Fitting a minibinder to the surface of PilT

The surface this binder covers on the twitching motility protein PilT, from Eubacteriales, centres on one helix and takes in the loops at either end, along with part of another helix and the loop that follows it. Nonpolar and small residues make up much of the patch, with charged ones scattered around them.

Target sequence: MIKLIAGPKGTGKTAKLVDDINAVAATDSNVVCLERGNRLDQLLKPTVRLVNMKEYPIEGFDQVLAFICGICSKDYDLTHIYVDAICKVANNYDPEGLGAFLLKLDAFLKDTPVTATILYSGEIDSLPEEARKFA

Starting binder, 76 residues: SDELIDALIEIAFALVLFLAAFNRERREERERRGRGPSEADEAIRSFTNPLISALTDILIDLYPARLALEREARRQ

Backbone model:
């Protein structure tokens, strides 16, 4: 299952994301969070696996999708994936590319127990119509 | 078999990382030389991008099958 958190910067989305991650991490869960950088390091519970995408050669939505598939394939106990600022993580800001990514990620996760929450620093109306349903 | 599926997943993921690293190195070399993408760079990306996409599609097909087998084995 995918959840999309969309909206302009400065609307408290990152704080809400951090609160949600930490609340989930306090349960019987297995949580991975992707970001580009280490901004969240001091904010998340130590049981959360925080991944700095700058340490990997991953660039673009297709490669981020492949990276997520790889994480899931190496950890069959995974329950939650979080991506802070998906366009920054992918280093790609094309809404069409993001829409295609969300549809593919949904197809990948739909028959799994994994929930993915994607933070997008943009308006929901900027996305292709078929991708807006995740918000 | 479980072992075959695991091997295919590992190979597909390793190839994605290899291709991504290759594309990053070519981009960094161009940036160090102060140049934009050449015709050769575009030709390489026209090959590697669909290949990464195809490898991702393979992972999408294999992962649910492998997850189902893993979950079944744990319940026995």

The binder lays two helices across this surface. Every structure and every effect on binding described here is predicted by computation, and none is measured. Each step makes one or two mutations in the incumbent, the best design so far, and the variant takes over only if it improves on that design.

Step 1. What happens when binder helix 1 takes V16N and R27Y together?

Prediction: The variant is less likely to bind, by the model. In the incumbent, V16 rests on target A66 and R27 forms a salt bridge with target E59. The variant cannot be placed reliably, so its contacts are unknown. Either a polar amide at a nonpolar contact or the loss of a charge pair could be responsible.

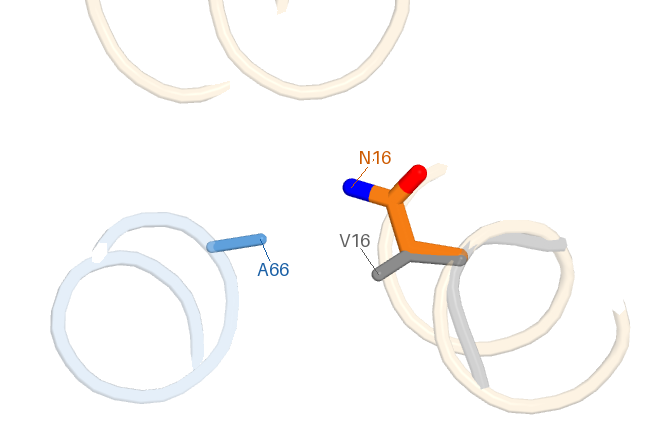
V16N is shown beside target A66, with the old side chain in gray, the new one in orange and the target in blue. Here and below, any dashes link polar atoms that lie close in one sampled model; the discussion ignores those that don't recur across predictions.

Step 2. How does A20M, also in helix 1, fare?

Prediction: It gives a poorer predicted binder. The small methyl group of binder A20 sits against P57 in a target loop, and with methionine the model finds no dependable arrangement. There may be too little room for a long side chain.

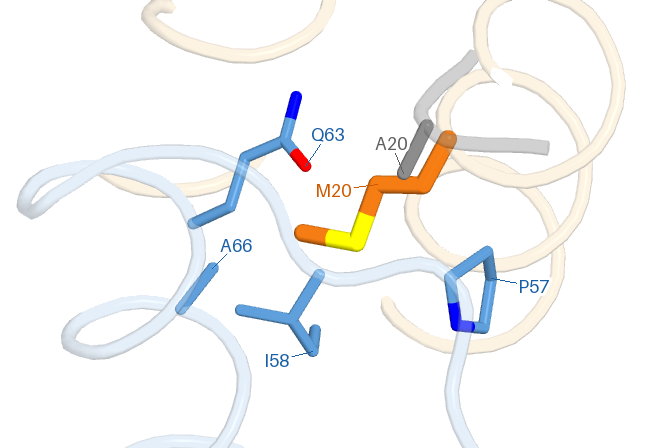
A20M is shown with target P57, I58, Q63 and A66.

Step 3. What does S53D do in helix 2?

Prediction: This design is more likely to bind, by the model, and becomes the incumbent. Binder S53 only grazes target D62 and K104, and the aspartate puts a negative charge near the negative D62. Elsewhere, binder L59 gains contact with target G70, while binder I52 and Y63 let go of target Q63 and Y76, respectively. Like charges normally repel, so these contacts do not explain the gain.

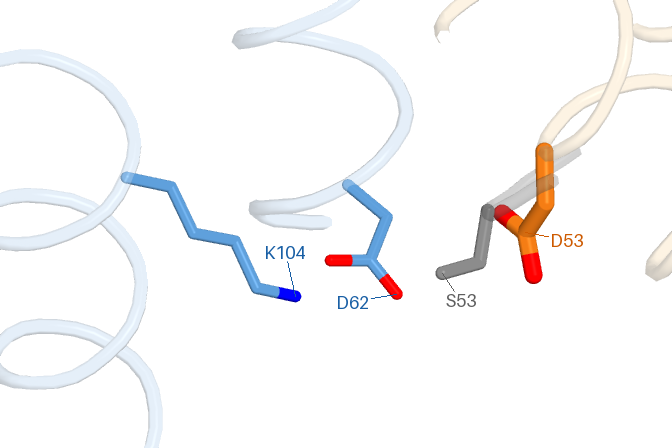
S53D is shown near target D62 and K104.

Step 4. With D53 carried forward, what follows from I9S and F13W in helix 1?

Prediction: The result is a far poorer predicted binder. In the incumbent, I9 lies against target S73 and K74, and F13 against target F67, G70 and K74. The variant has no trustworthy placement. One mutation removes nonpolar surface and the other adds bulk, and this step cannot separate their effects.

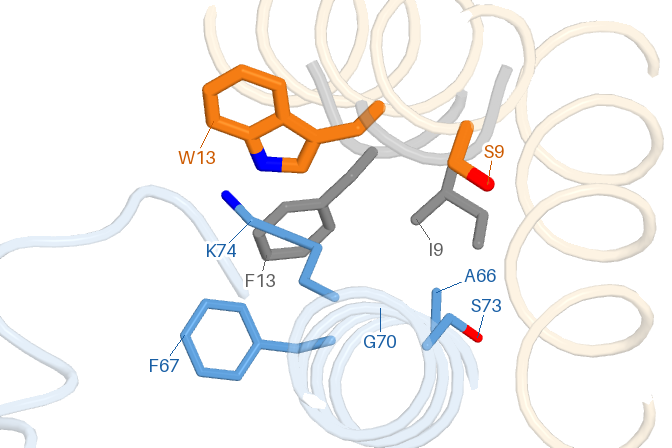
I9S and F13W are laid onto the earlier design's pose, beside target A66, F67, G70, S73 and K74.

Step 5. What about I9Y on its own?

Prediction: By the model, binding becomes much less likely. Where the binder's isoleucine meets target S73 and K74, tyrosine brings a long, rigid ring, and no convincing complex emerges. The ring is plausibly too large to lie so close to the target helix.

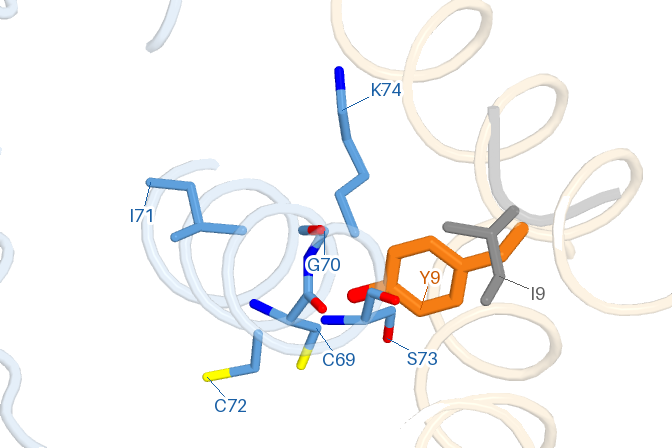
I9Y is laid onto the earlier design's pose, beside target residues C69 through K74.

Step 6. How does F13W behave when made alone?

Prediction: It makes a much poorer predicted binder, with no reliable position on the target. Binder F13 lies over target G70, between F67 and K74. Glycine has no side chain and can leave a shallow hollow on a helix, which may accept a phenyl ring but not tryptophan's double ring. This mutation alone would suffice to explain the loss in step 4.

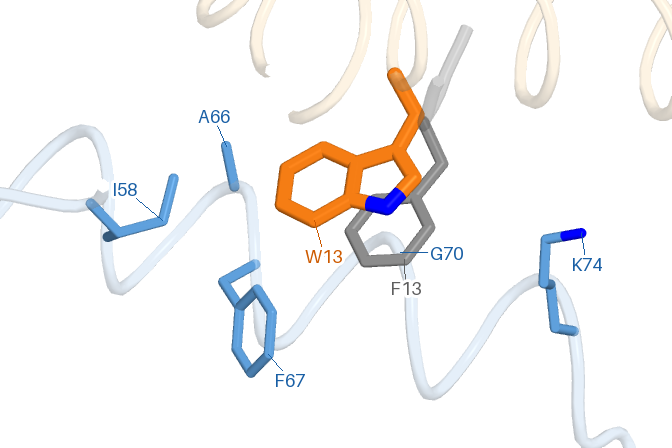
F13W is shown with target I58, A66, F67, G70 and K74.

Step 7. And if the same side chain shrinks, with F13A?

Prediction: This variant too is far less likely to bind, by the model, and its placement is uncertain. A methyl group presumably cannot cover target F67, G70 and K74 as the ring does. Together with F13W, this suggests a site that is sensitive to size in both directions.

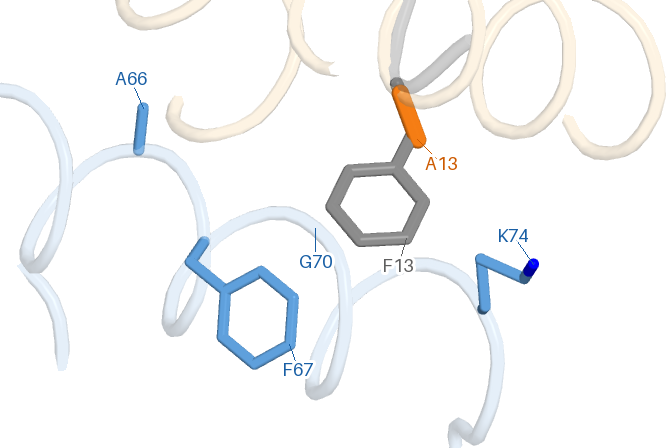
F13A is laid onto the earlier design's pose, beside target A66, F67, G70 and K74.

Step 8. What comes of P64K in helix 2?

Prediction: A far better predicted binder results, and it becomes the incumbent. Binder P64 has no consistent contact with the target, while the lysine brushes target A107, F108, K110 and T112. Binder I52 regains target Q63, and binder Y63 regains target Y76. Proline lacks the backbone hydrogen that helical hydrogen bonding needs, so the gain may owe more to a regular helix than to lysine's light contacts.

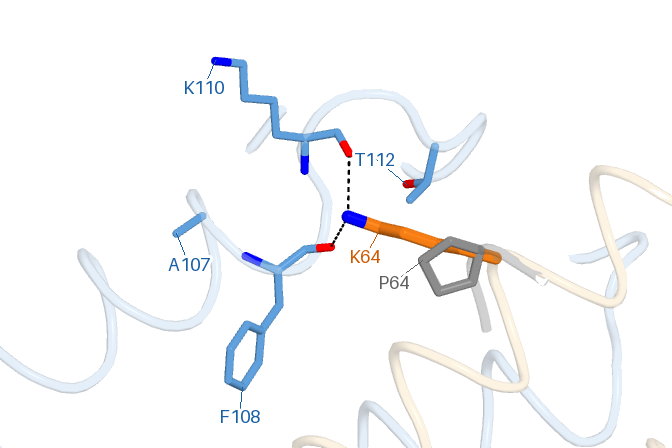
P64K is shown with target A107, F108, K110 and T112.

Step 9. On the design carrying D53 and K64, what is the effect of A20M in helix 1 with R74K in helix 2?

Prediction: The pair leaves the design much less likely to bind, by the model. M20 reaches beyond target P57 to I58 and Q63, but binder V16, L17 and I52 lose their respective contacts with target A66, I58 and Q63. At binder position 74, arginine's faint contact with target D77 disappears with lysine. The methionine may be propping the surfaces apart, though the two mutations are not separated here.

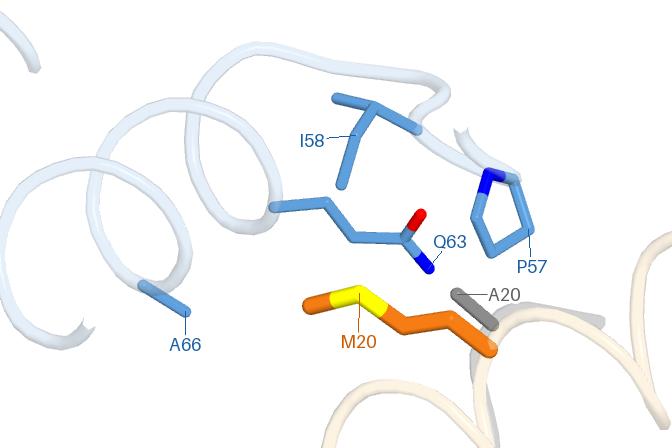
A20M is shown among target P57, I58, Q63 and A66.

Step 10. Where do I9V and R24Q, both in helix 1, leave the design?

Prediction: It is about as likely to bind as before, by the model, so the incumbent stays. V9 keeps isoleucine's contacts with target S73 and K74. Q24 still rests on target P57 but lacks arginine's hydrogen bond to the backbone of target Y56. Binder K64 settles against target T112, while binder L17 leaves target F67. The changes may be individually minor, or they may offset each other.

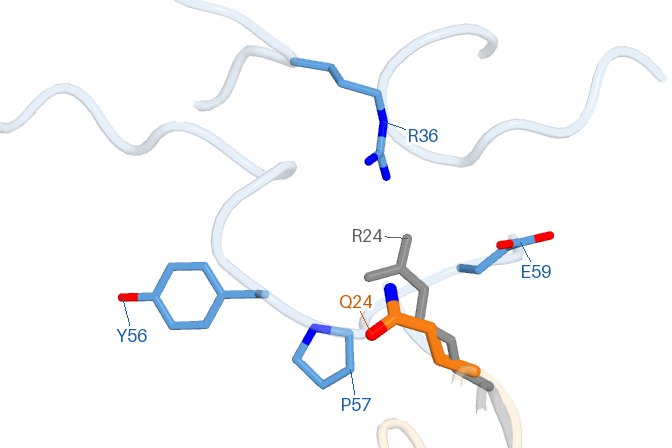
R24Q is shown with target R36, Y56, P57 and E59.

Step 11. How does the design respond to N49Q in helix 2?

Prediction: It is neither a better nor a poorer predicted binder, and the mutation is not kept. Binder N49 makes no lasting contact, and glutamine, one carbon longer, just reaches target D62 and Q63. So light a touch apparently adds little.

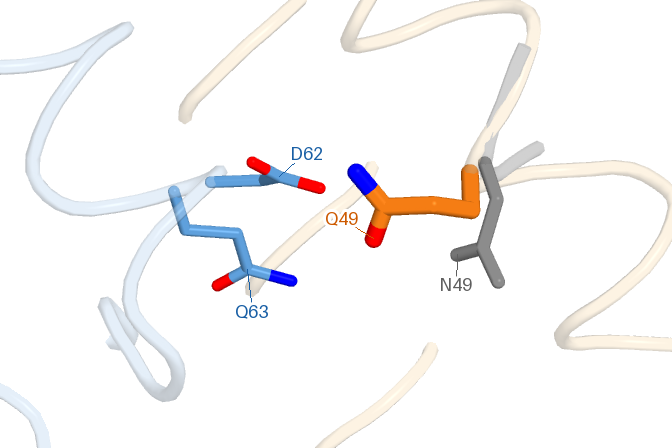
N49Q is shown near target D62 and Q63.

Step 12. What does A73R, near the end of helix 2, do?

Prediction: The modelled likelihood of binding is essentially unchanged, and the incumbent stands. Neither alanine nor arginine engages the target steadily from here, which probably explains why the added size and charge matter so little.

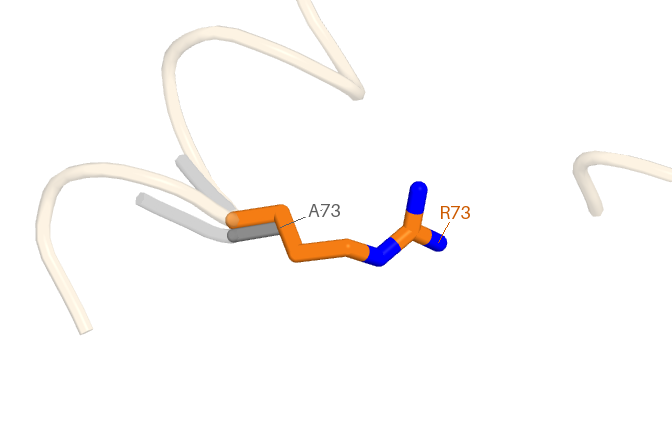
A73R is shown, with no target residue close enough to be drawn.

Step 13. What happens when A20M is made alone in the present incumbent?

Prediction: The design becomes a far poorer predicted binder. As in step 9, methionine adds target I58 and Q63 to alanine's contact with P57, while binder V16, L17 and I52 come away from target A66, I58 and Q63. That loss therefore does not require R74K. A larger side chain can gain contacts of its own while apparently lifting other residues off the surface.

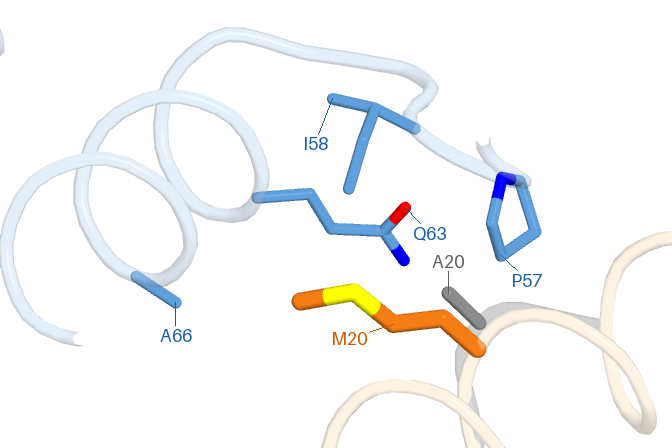
A20M is shown against target P57, I58, Q63 and A66.

Step 14. How does E10Q in helix 1 turn out?

Prediction: The variant is a comparable predicted binder and is not carried forward. Binder E10 forms a salt bridge with target K74, which the neutral glutamine only skims. Salt bridges exposed to water often contribute little overall, and this may be such a case.

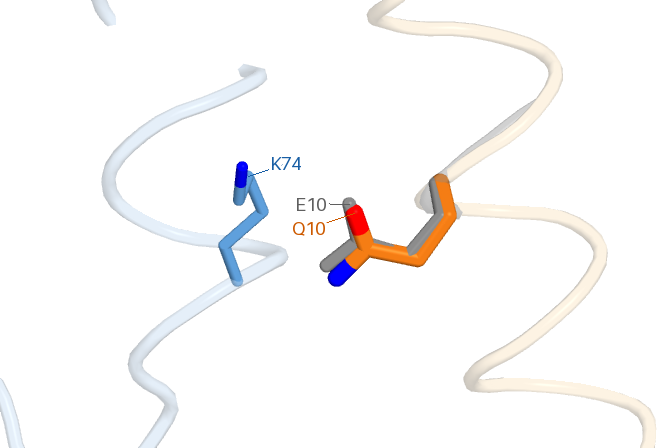
E10Q is shown beside target K74.

Step 15. What is the result of pairing I9Q with A20F in helix 1?

Prediction: Binding is far less likely, by the model. Q9 trades isoleucine's packing against target S73 and K74 for hydrogen bonds to S73 and its backbone. F20 spreads from target P57 onto I58, Q63 and A66, and binder V16, L17 and I52 lose the same contacts as with methionine. The resemblance suggests crowding at position 20, although I9Q may also contribute.

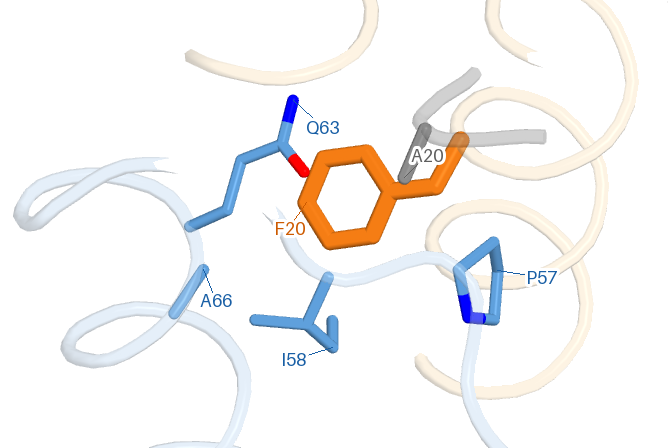
A20F is shown with target P57, I58, Q63 and A66.

Step 16. What does Y63D in helix 2 bring?

Prediction: It yields a poorer predicted binder. Binder Y63 nestles among target C72, S73, Y76 and T112. With aspartate the binder sits differently, and D63 touches and hydrogen bonds to target Q63, close to the like charge of target D62. A short, charged group probably cannot replace the broad ring that helps hold the original arrangement.

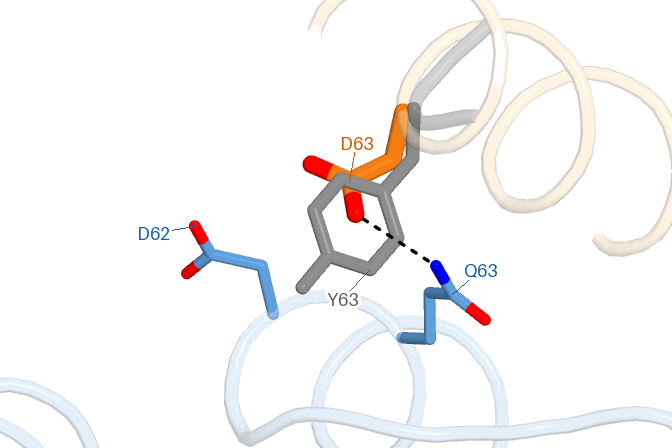
Y63D is shown near target D62 and Q63, with the old binder laid onto the new pose.

Step 17. How do the neighbouring helix 1 mutations N23L and R24Q fare together?

Prediction: They make the design more likely to bind, by the model, and both enter the incumbent. Binder position 23 only grazes target Q63, whether as asparagine or leucine. Q24 stays on target P57 and gives up the hydrogen bond to the backbone of target Y56. These contacts offer no clear reason for the gain. Leucine favors a helix more than asparagine does, which might help, but neither mutation is tested alone.

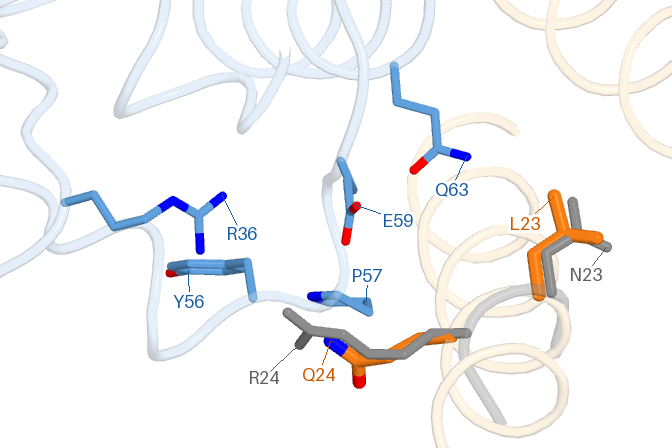
N23L and R24Q are shown with target R36, Y56, P57, E59 and Q63.

Step 18. With L23 and Q24 in place, what does I9V do by itself?

Prediction: The model finds it about equally likely to bind, and the incumbent keeps isoleucine. Valine preserves the packing against target S73 and K74. Binder L59 gains contact with target C69, binder K64 with target T112, and binder R66 hydrogen bonds to target Y76, while binder R74 loses its salt bridge to target D77. Unlike tyrosine, a compact, branched side chain seems to fit here.

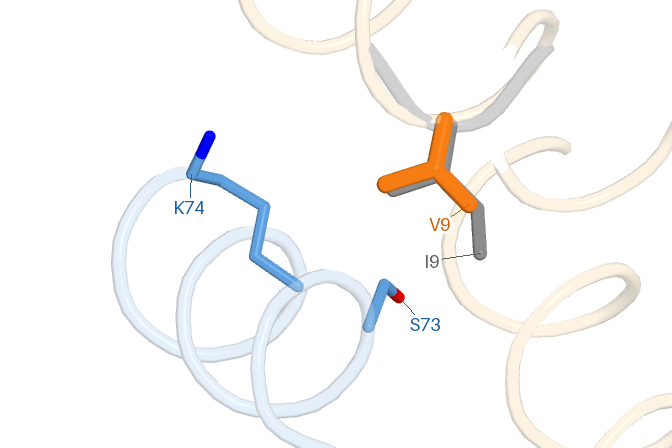
I9V is shown beside target S73 and K74.

The best design overall is the one from step 17, carrying N23L, R24Q, S53D and P64K. It is a far better predicted binder than the starting design, and its interface is modelled with confidence.

Final binder: SDELIDALIEIAFALVLFLAAFLQERREERERRGRGPSEADEAIRSFTNPLIDALTDILIDLYKARLALEREARRQ

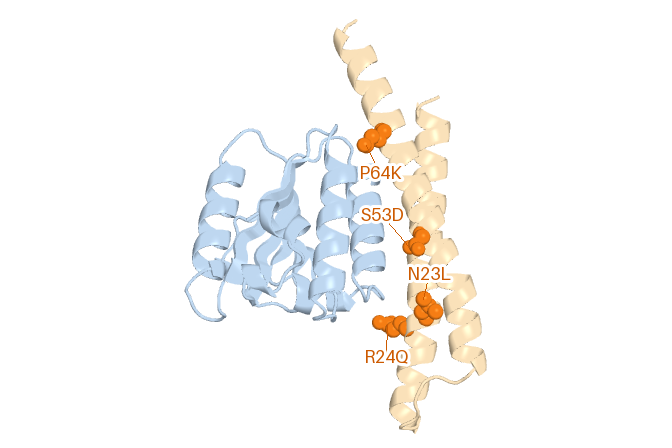
The whole final complex is shown with the target in pale blue, the binder in pale orange and the side chains that differ from the start as orange spheres.

What, then, does this target want? Along binder helix 1, the predictions favor nonpolar side chains of closely matched size. Position 13 prefers phenylalanine, lying over target G70, to either tryptophan or alanine. Position 9 takes isoleucine or valine against target S73 and K74, and position 20 does best as a small alanine against target P57. Binder L17 adds packing on target I58 and F67, and binder R27 pairs with target E59, though neither is varied alone.

Along helix 2, the predictions favor tyrosine over aspartate at position 63, where the ring meets target C72, S73, Y76, F108 and T112. Binder T56, L59, I60 and L67 supply further packing, but their preferences are untested. Lysine is strongly favored over proline at position 64, and in the final model it hydrogen bonds to the backbone of target F108. Binder D53 and the pair L23 and Q24 are also favored, for reasons the contacts leave open.

The modelled interface is largely indifferent to E10Q, N49Q and A73R. What the predictions advise against is bulk at binder positions 9 and 20, a larger or much smaller side chain at 13, a short acid at 63, proline at 64, and the combination of V16N with R27Y.